Our target is a DUF4019 domain-containing protein from Gammaproteobacteria.

Here is its sequence: MKWVTVFLMSICSTLVYADSLLETSTEWLKLLDARAYRDGWNAAAPLLQSQVTEYEWATSVQAVRNPLGTLTARHLIKSTDHHELAAAPDGQYRILTFNSSFENKATATETVVLSKVNGQWLPAGYFVK

And here is the minibinder we start from: DPELAAIRRRYLIFFLGMLAQLQDENEEDAEEYRELYREFQEAQNDPEAMRRVAEKYDRFMDRFMNQ

Folding the sequences together gives this model.
Amino acid sequence: MKWVTVFLMSICSTLVYADSLLETSTEWLKLLDARAYRDGWNAAAPLLQSQVTEYEWATSVQAVRNPLGTLTARHLIKSTDHHELAAAPDGQYRILTFNSSFENKATATETVVLSKVNGQWLPAGYFVK
Amino acid sequence: DPELAAIRRRYLIFFLGMLAQLQDENEEDAEEYRELYREFQEAQNDPEAMRRVAEKYDRFMDRFMNQ
């Protein structure tokens, strides 16, 4: 009687780091969804923080998010690399685009801009239409 | 000048996110928006120029948001 020993080589050592940008963007968006706008500003890249105060950020994002109501769905639809973004400072940028739904807007497009700062990707822009 | 500062800040808060979305949807609109941003930068110390750029921005936003 032959015993066949099957060695299952565990490939758990190959961690997928490819979605760290999606995780970064989604965690930041959760702050906006919870209306924690000050936390959103504090987690942002220096580029965003140098342009506006924490109060101005919170007031402006609240003004565009409040009419939408509560988030009901969000799906990443595009993620692109940019070695520059015209009219922005030279740098590395990543743009993530989401198809999203809210209580008062069935179809919305959300865009998150990430800027690379000291080897770390930080939020530098937001827009929803 | 508090009014001019508020206009500039309103414009800058969403600039990068909006530009990124326009580049995906309509390059002609993206080009117009980049030009408006350059005009804002050039108008930093000129209150009359800043008001003119803010009016252009408001017209642009009205077209874009009402599509």

Everything we say about binding, structures and outcomes alike, comes from computational prediction rather than measurement.

The first mutant makes two substitutions in the binder's first helix, L16Y and G17N. L16 sits against the target's L47, L85, V113 and A124, while G17 just grazes its T111, V113, G125, Y126 and F127. The mutant comes out far behind the starting design in the prediction, so the start remains the running best. No reliable bound arrangement emerges. Both substitutions add bulk and polarity where the helix lies close to the target, and there may be no room for one or both.

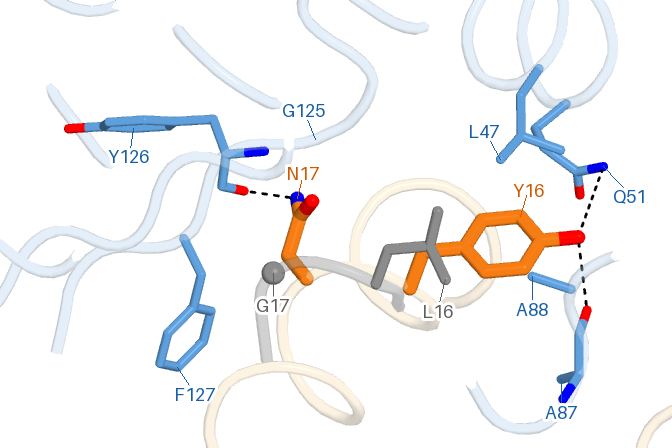
L16Y and G17N near the target's L47, Q51 and G125 to F127, with old side chains in gray, new ones in orange and target residues in blue. Only one of the repeated predictions is pictured each time, with dashes for its possible hydrogen bonds; the discussion ignores those that don't recur across predictions.

Next come F14N and F64D. The binder's F14 nestles among the target's S60, V61, V64, Y126 and F127. F64, on the binder's third helix, touches the target's F127 and K129 and makes a backbone hydrogen bond to that lysine. In the prediction this pair comes out behind. The binder can no longer be placed with confidence, plausibly because small polar side chains cannot cover the greasy surface that the rings did.

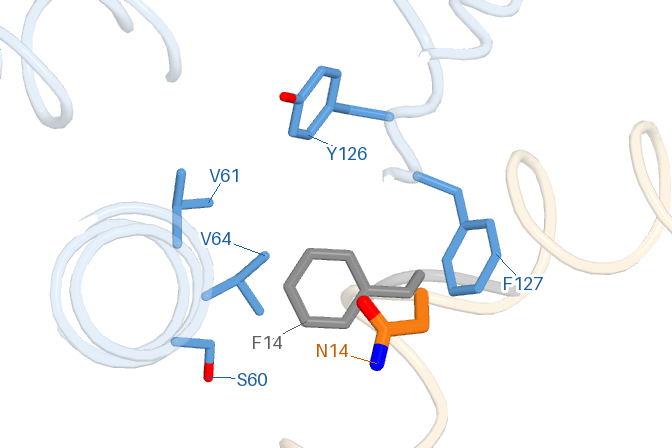
F14N among the target's S60, V61, V64, Y126 and F127.

Now take R9F with E25D, both in the first helix. R9 leans on the target's E56, and E25 only brushes the target's K129. The result is about level with the running best, which we keep. The phenylalanine reaches the target's T59 and S60 as well as E56, and the aspartate has no lasting contact. Apparently position 9 can do without its positive charge.

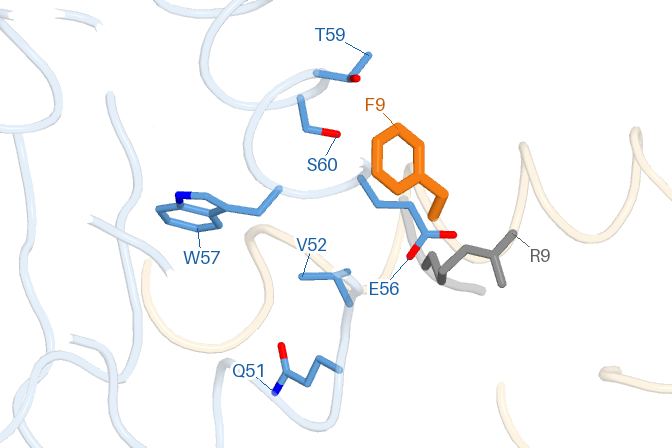
R9F beside the target's E56, T59 and S60.

Another mutant combines A20L in the first helix with Y37N in the second. A20 rests on the target's I95, and Y37 on its A87. This one comes out behind in the prediction. The leucine still meets I95, but the asparagine hardly reaches A87. The binder's L16 also loses the target's L47 and A124, and the binder's R34 loses the target's A86. The larger leucine may prop the helix away, or the missing ring may loosen the hold on the target's loop.

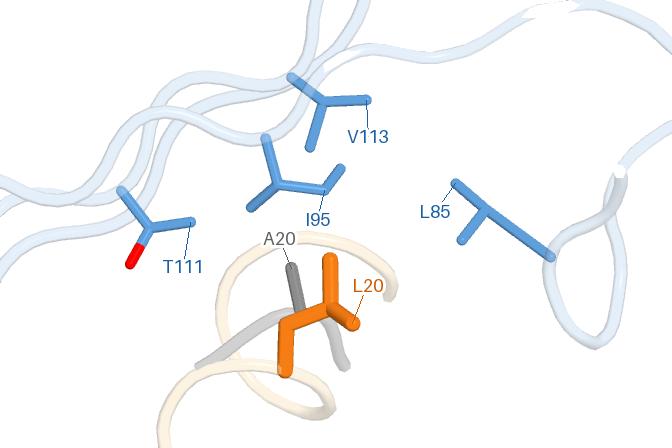
A20L with the target's L85, I95, T111 and V113.

What about R9N and L12I? In the first helix, R9 touches the target's E56, and L12 skims its Q51. The prediction puts this mutant roughly even with the running best, and it is not kept. The asparagine stays against E56, and the isoleucine settles onto the target's Q51 and V52, while the binder's L16 loses the target's A124. Gain and loss may simply cancel.

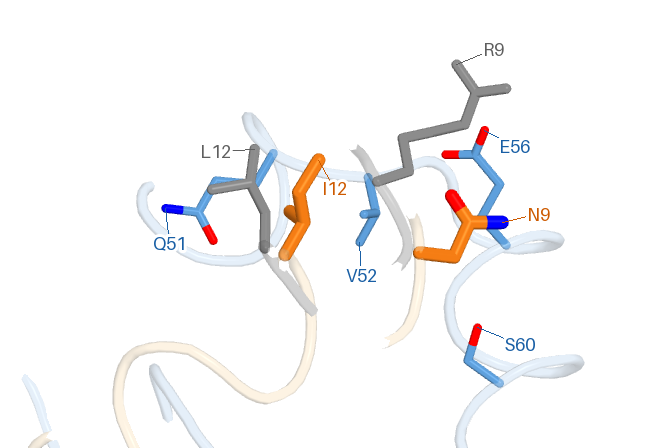
R9N and L12I near the target's Q51, V52 and E56.

R9K is then paired with F15M. The arginine lies against the target's E56, and F15, also in the first helix, against A87 in a target loop. The mutant comes out about level, leaving the running best unchanged. The lysine forms a salt bridge with E56, and the methionine keeps the contact with A87. Salt bridges exposed to water often add little, which may be the case here.

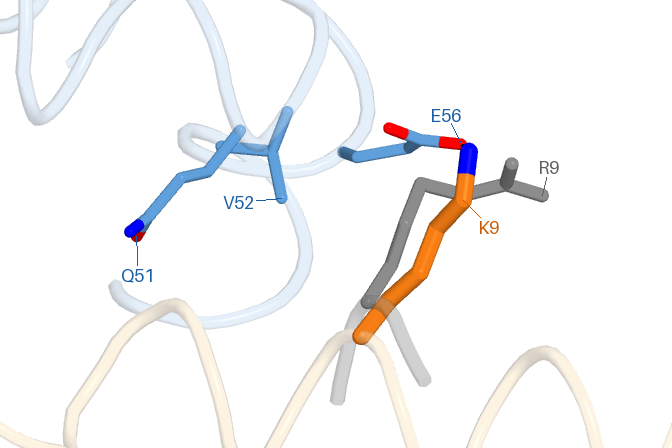
R9K next to the target's Q51, V52 and E56.

Consider G17Y with R34I. G17 lightly touches the target's strands around V113 and G125, and R34, in the binder's second helix, contacts the target's A86. In the prediction, the mutant falls far behind. It has no trustworthy placement from which to read contacts. Both mutants that give position 17 a side chain have now fared this way, suggesting a space that suits glycine, though each carries a second substitution.

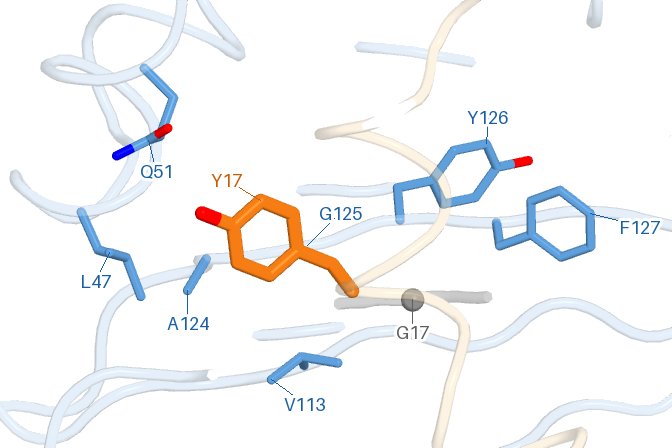
G17Y laid onto the earlier design's pose, with the target's L47, V113 and A124 to F127.

The next substitutions are A20I and E25V, in the first helix. A20 touches the target's I95, while E25 has only a glancing contact with its K129. This mutant comes out far behind in the prediction, and how it would sit is uncertain. Both new residues branch close to the backbone, which helices tend to dislike. Crowding at position 20 is another possibility, and would fit the A20L mutant too.

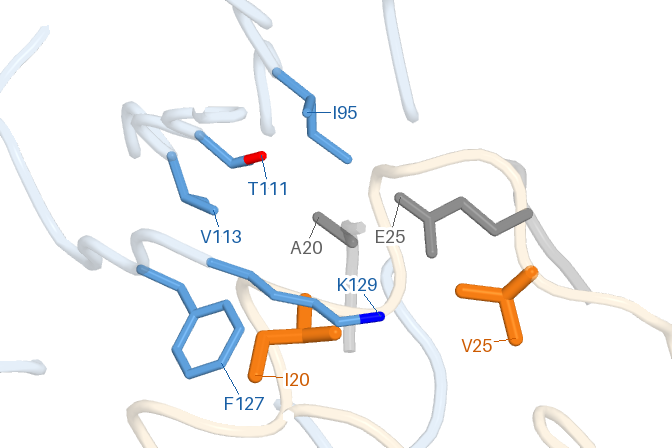
A20I and E25V laid onto the earlier design's pose, with the target's I95, T111, V113 and K129.

Now we have R9A and I13V. R9 contacts the target's E56, and I13, a helical turn along, lies against its V52 and W57. The pair comes out far ahead in the prediction and becomes the running best, so both substitutions carry forward. The alanine still touches E56, and the valine keeps V52 and W57 and adds the target's S60. Perhaps smaller side chains let the two helices sit more snugly. That modest change in contacts hardly explains so large a gain, and we cannot credit either substitution alone.

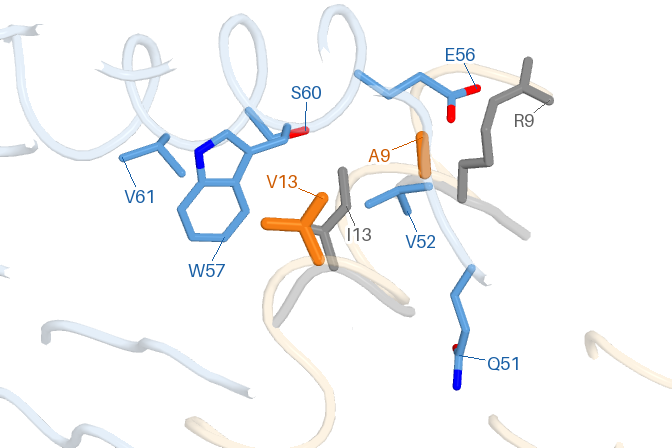
R9A and I13V facing the target's V52, E56, W57 and S60.

On that background come L16I and F64I. Here the binder's L16 touches the target's L47, V113 and A124, and the binder's F64 meets the target's F127 and K129, with the backbone hydrogen bond. The mutant comes out about level and is set aside. I16 trades A124 for the target's G125, and I64 only grazes K129. The binder's Q21 shifts from F127 to K129, and its E25 gains a salt bridge to that lysine, which may offset the lost ring.

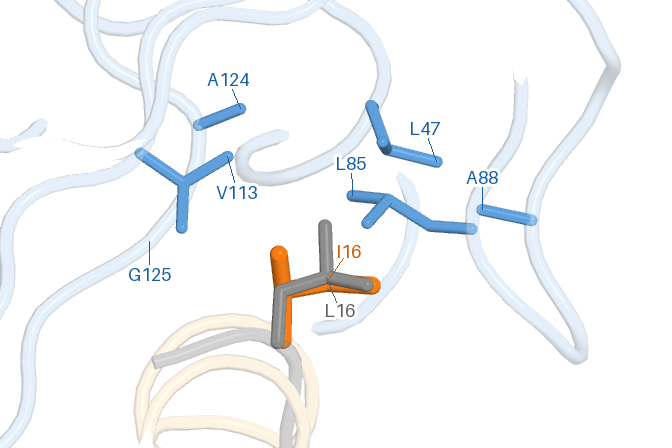
L16I among the target's L47, V113, A124 and G125.

Two tyrosines enter with L19Y and F64Y. L19, in the first helix, scarcely reaches the target's A86, while F64 lies against the target's F127 and K129. In the prediction this mutant comes out ahead, and both substitutions join the running best. Y19 rests on the target's L85 and A86, the binder's F15 picks up A86 too, and Y64 preserves the phenylalanine's contacts and backbone hydrogen bond. Fuller coverage of the target's loop is a likely reason, although the tyrosines are never tested separately.

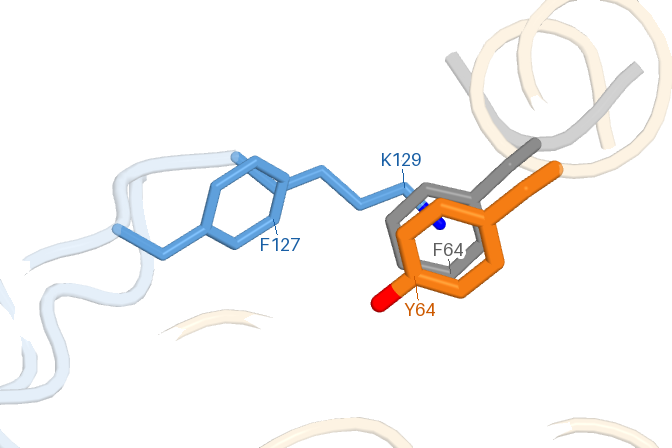
F64Y beside the target's F127 and K129.

We turn to R10S and D24E, in the first helix. R10 brushes the target's S60, and D24 makes a salt bridge with its K78. The mutant comes out behind the new running best in the prediction. The serine still brushes S60, and the glutamate keeps the salt bridge while also lying against K78. These contacts do not explain the setback.

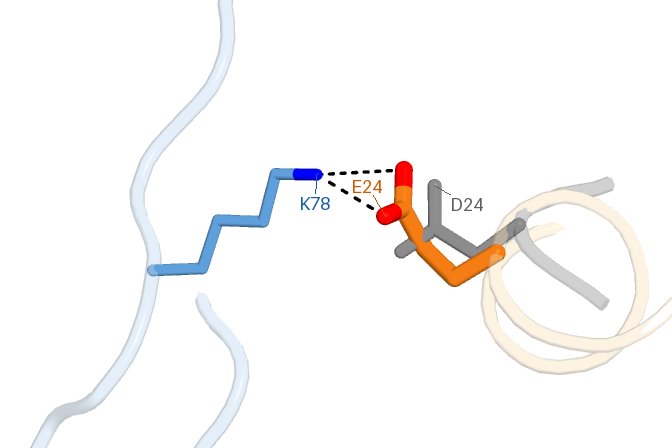
D24E and the target's K78.

D24E also appears with Q67M. The aspartate pairs with the target's K78, and Q67, at the binder's tail, faintly touches the target's K129. The prediction places this mutant behind as well. The glutamate again lies along K78 with the bridge intact, and the methionine finds no stable partner. So little is lost at the tail that suspicion falls on the shared substitution.

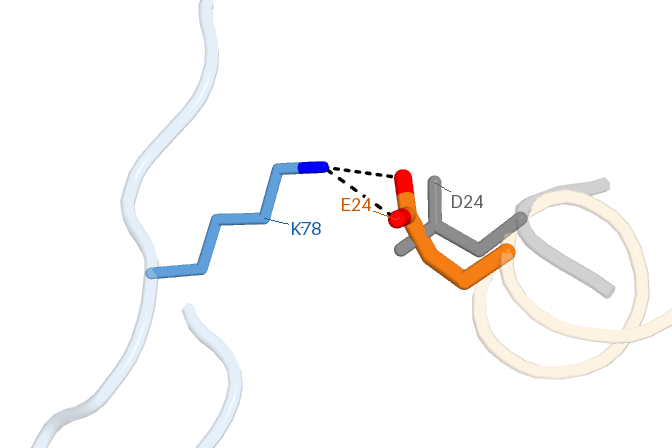
D24E, from the mutant that includes Q67M, beside the target's K78.

Then D24E is combined with R34A, changing the binder's partners for the target's K78 and A86, respectively. This mutant comes out behind in the prediction. The salt bridge persists, while the alanine only skims A86. Three setbacks with three different companions suggest that aspartate suits position 24 better. Glutamate's longer, more flexible side chain may cost more to hold in place, though it is never tested alone.

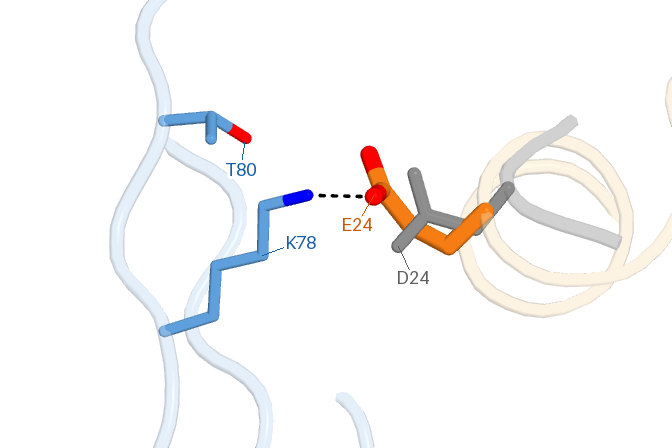
D24E with the target's K78 and T80.

Next are F14A and R34Q. F14 fills the space among the target's S60, V61, V64, Y126 and F127, and R34 leans on its A86. In the prediction, the pair comes out far behind. The alanine has only faint contact with Y126 and F127, and the glutamine with the target's A86 and A87. The binder's L12 gains the target's Q51 and V52, and the binder's L16 gains the target's V113, but these probably cannot make up for a vacated hydrophobic patch.

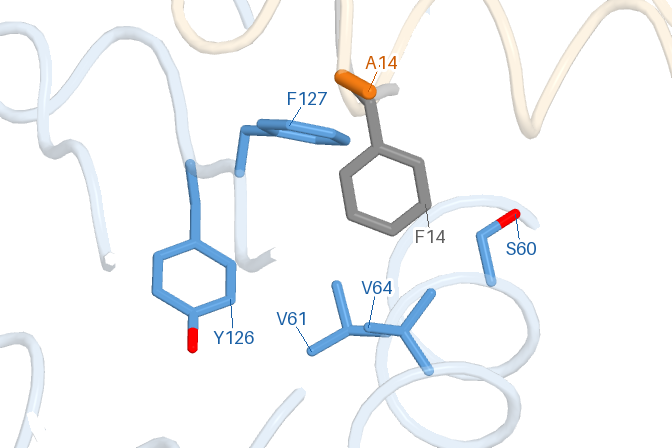
F14A amid the target's S60, V61, V64, Y126 and F127.

Take L16K with Q21H, both in the first helix. L16 now touches the target's L47, L85, A88 and A124. Q21 sits against the target's T109 and F127 and hydrogen-bonds to its T111. The mutant lands far behind in the prediction. The lysine keeps L47 and L85 and hydrogen-bonds to the target's Q51, but loses A88 and A124, and the histidine loses the bond to T111. The binder's Y19 also loses L85, and its Y64 exchanges the backbone hydrogen bond to the target's K129 for a different one. A charge in a greasy site and the missing bond to T111 could both contribute.

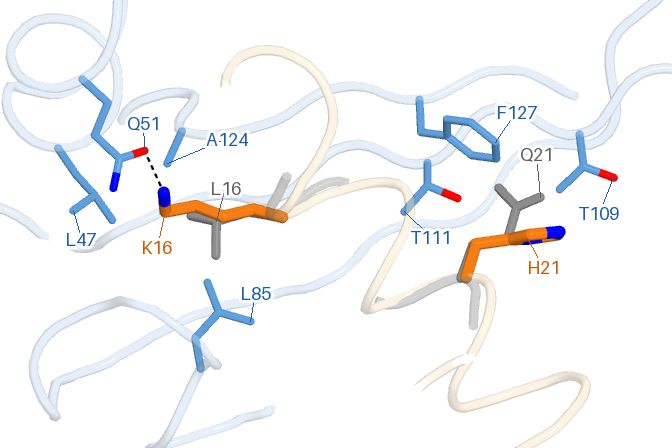
L16K and Q21H with the target's L47, Q51, L85, T109, T111 and F127.

Now consider F14M and Y19Q. F14 spans the target's S60, V61, V64, Y126 and F127, and Y19 covers its L85 and A86. This mutant comes out far behind in the prediction. The methionine retains only V61, V64 and F127, the glutamine makes no sustained contact, and the binder's L16 loses L85. Giving up two broad rings probably leaves both patches less well covered.

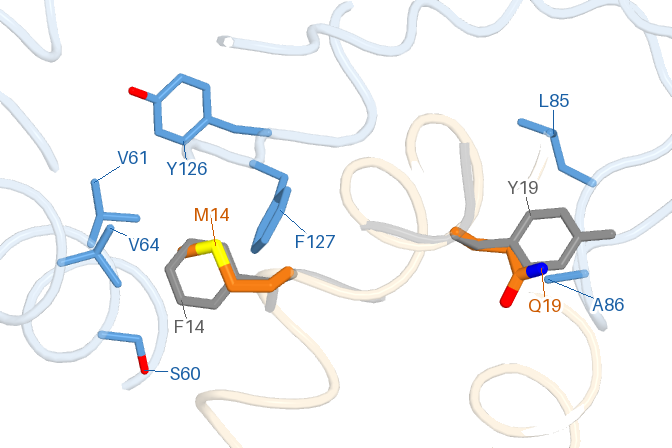
F14M and Y19Q with the target's V61, V64, L85, A86, Y126 and F127.

The best design overall therefore carries R9A, I13V, L19Y and F64Y. It comes out far ahead of the start in the prediction, with a confidently modelled interface.

Here is its sequence: DPELAAIRARYLVFFLGMYAQLQDENEEDAEEYRELYREFQEAQNDPEAMRRVAEKYDRFMDRYMNQ

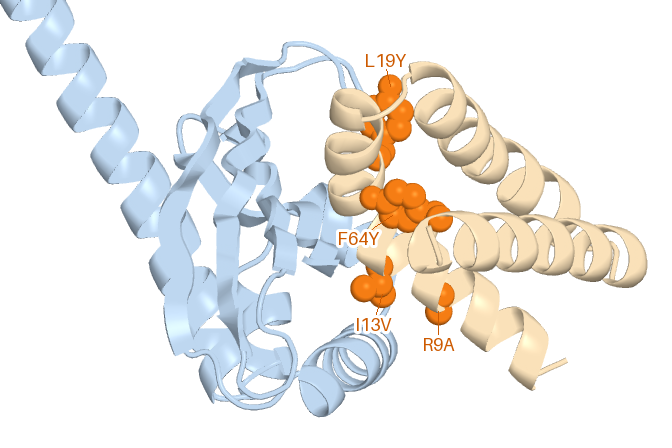
The whole final complex, with the target in pale blue, the binder in pale orange and the side chains from R9A, I13V, L19Y and F64Y as orange spheres.

So what does this target want from a binder? Substitutions always came in pairs, so each preference is an inference. The predictions favor a close-fitting, largely hydrophobic first helix. It has phenylalanine at 14 against the target's V61, V64, Y126 and F127, and leucine or perhaps isoleucine at 16 against the target's L47. Around these they favor small residues: glycine at 17, alanine at 20, and alanine at 9 together with valine at 13.

They also favor the tyrosine pair, with 19 on the target's L85 and A86 and 64 on its F127 and K129. The binder's F15, R34 and Y37 help cover the target's loop at A86 and A87. For polar contacts, the favored design has glutamine at 21 bonding to the target's T111, tyrosine at 37 bonding to its Q51, and aspartate at 24 paired with its K78.

The predictions argue against bulk at binder positions 17 and 20, losing the ring at 14, a charge or a large polar ring at 16, and glutamate at 24. An extra contact or salt bridge at position 9 brings no clear predicted gain.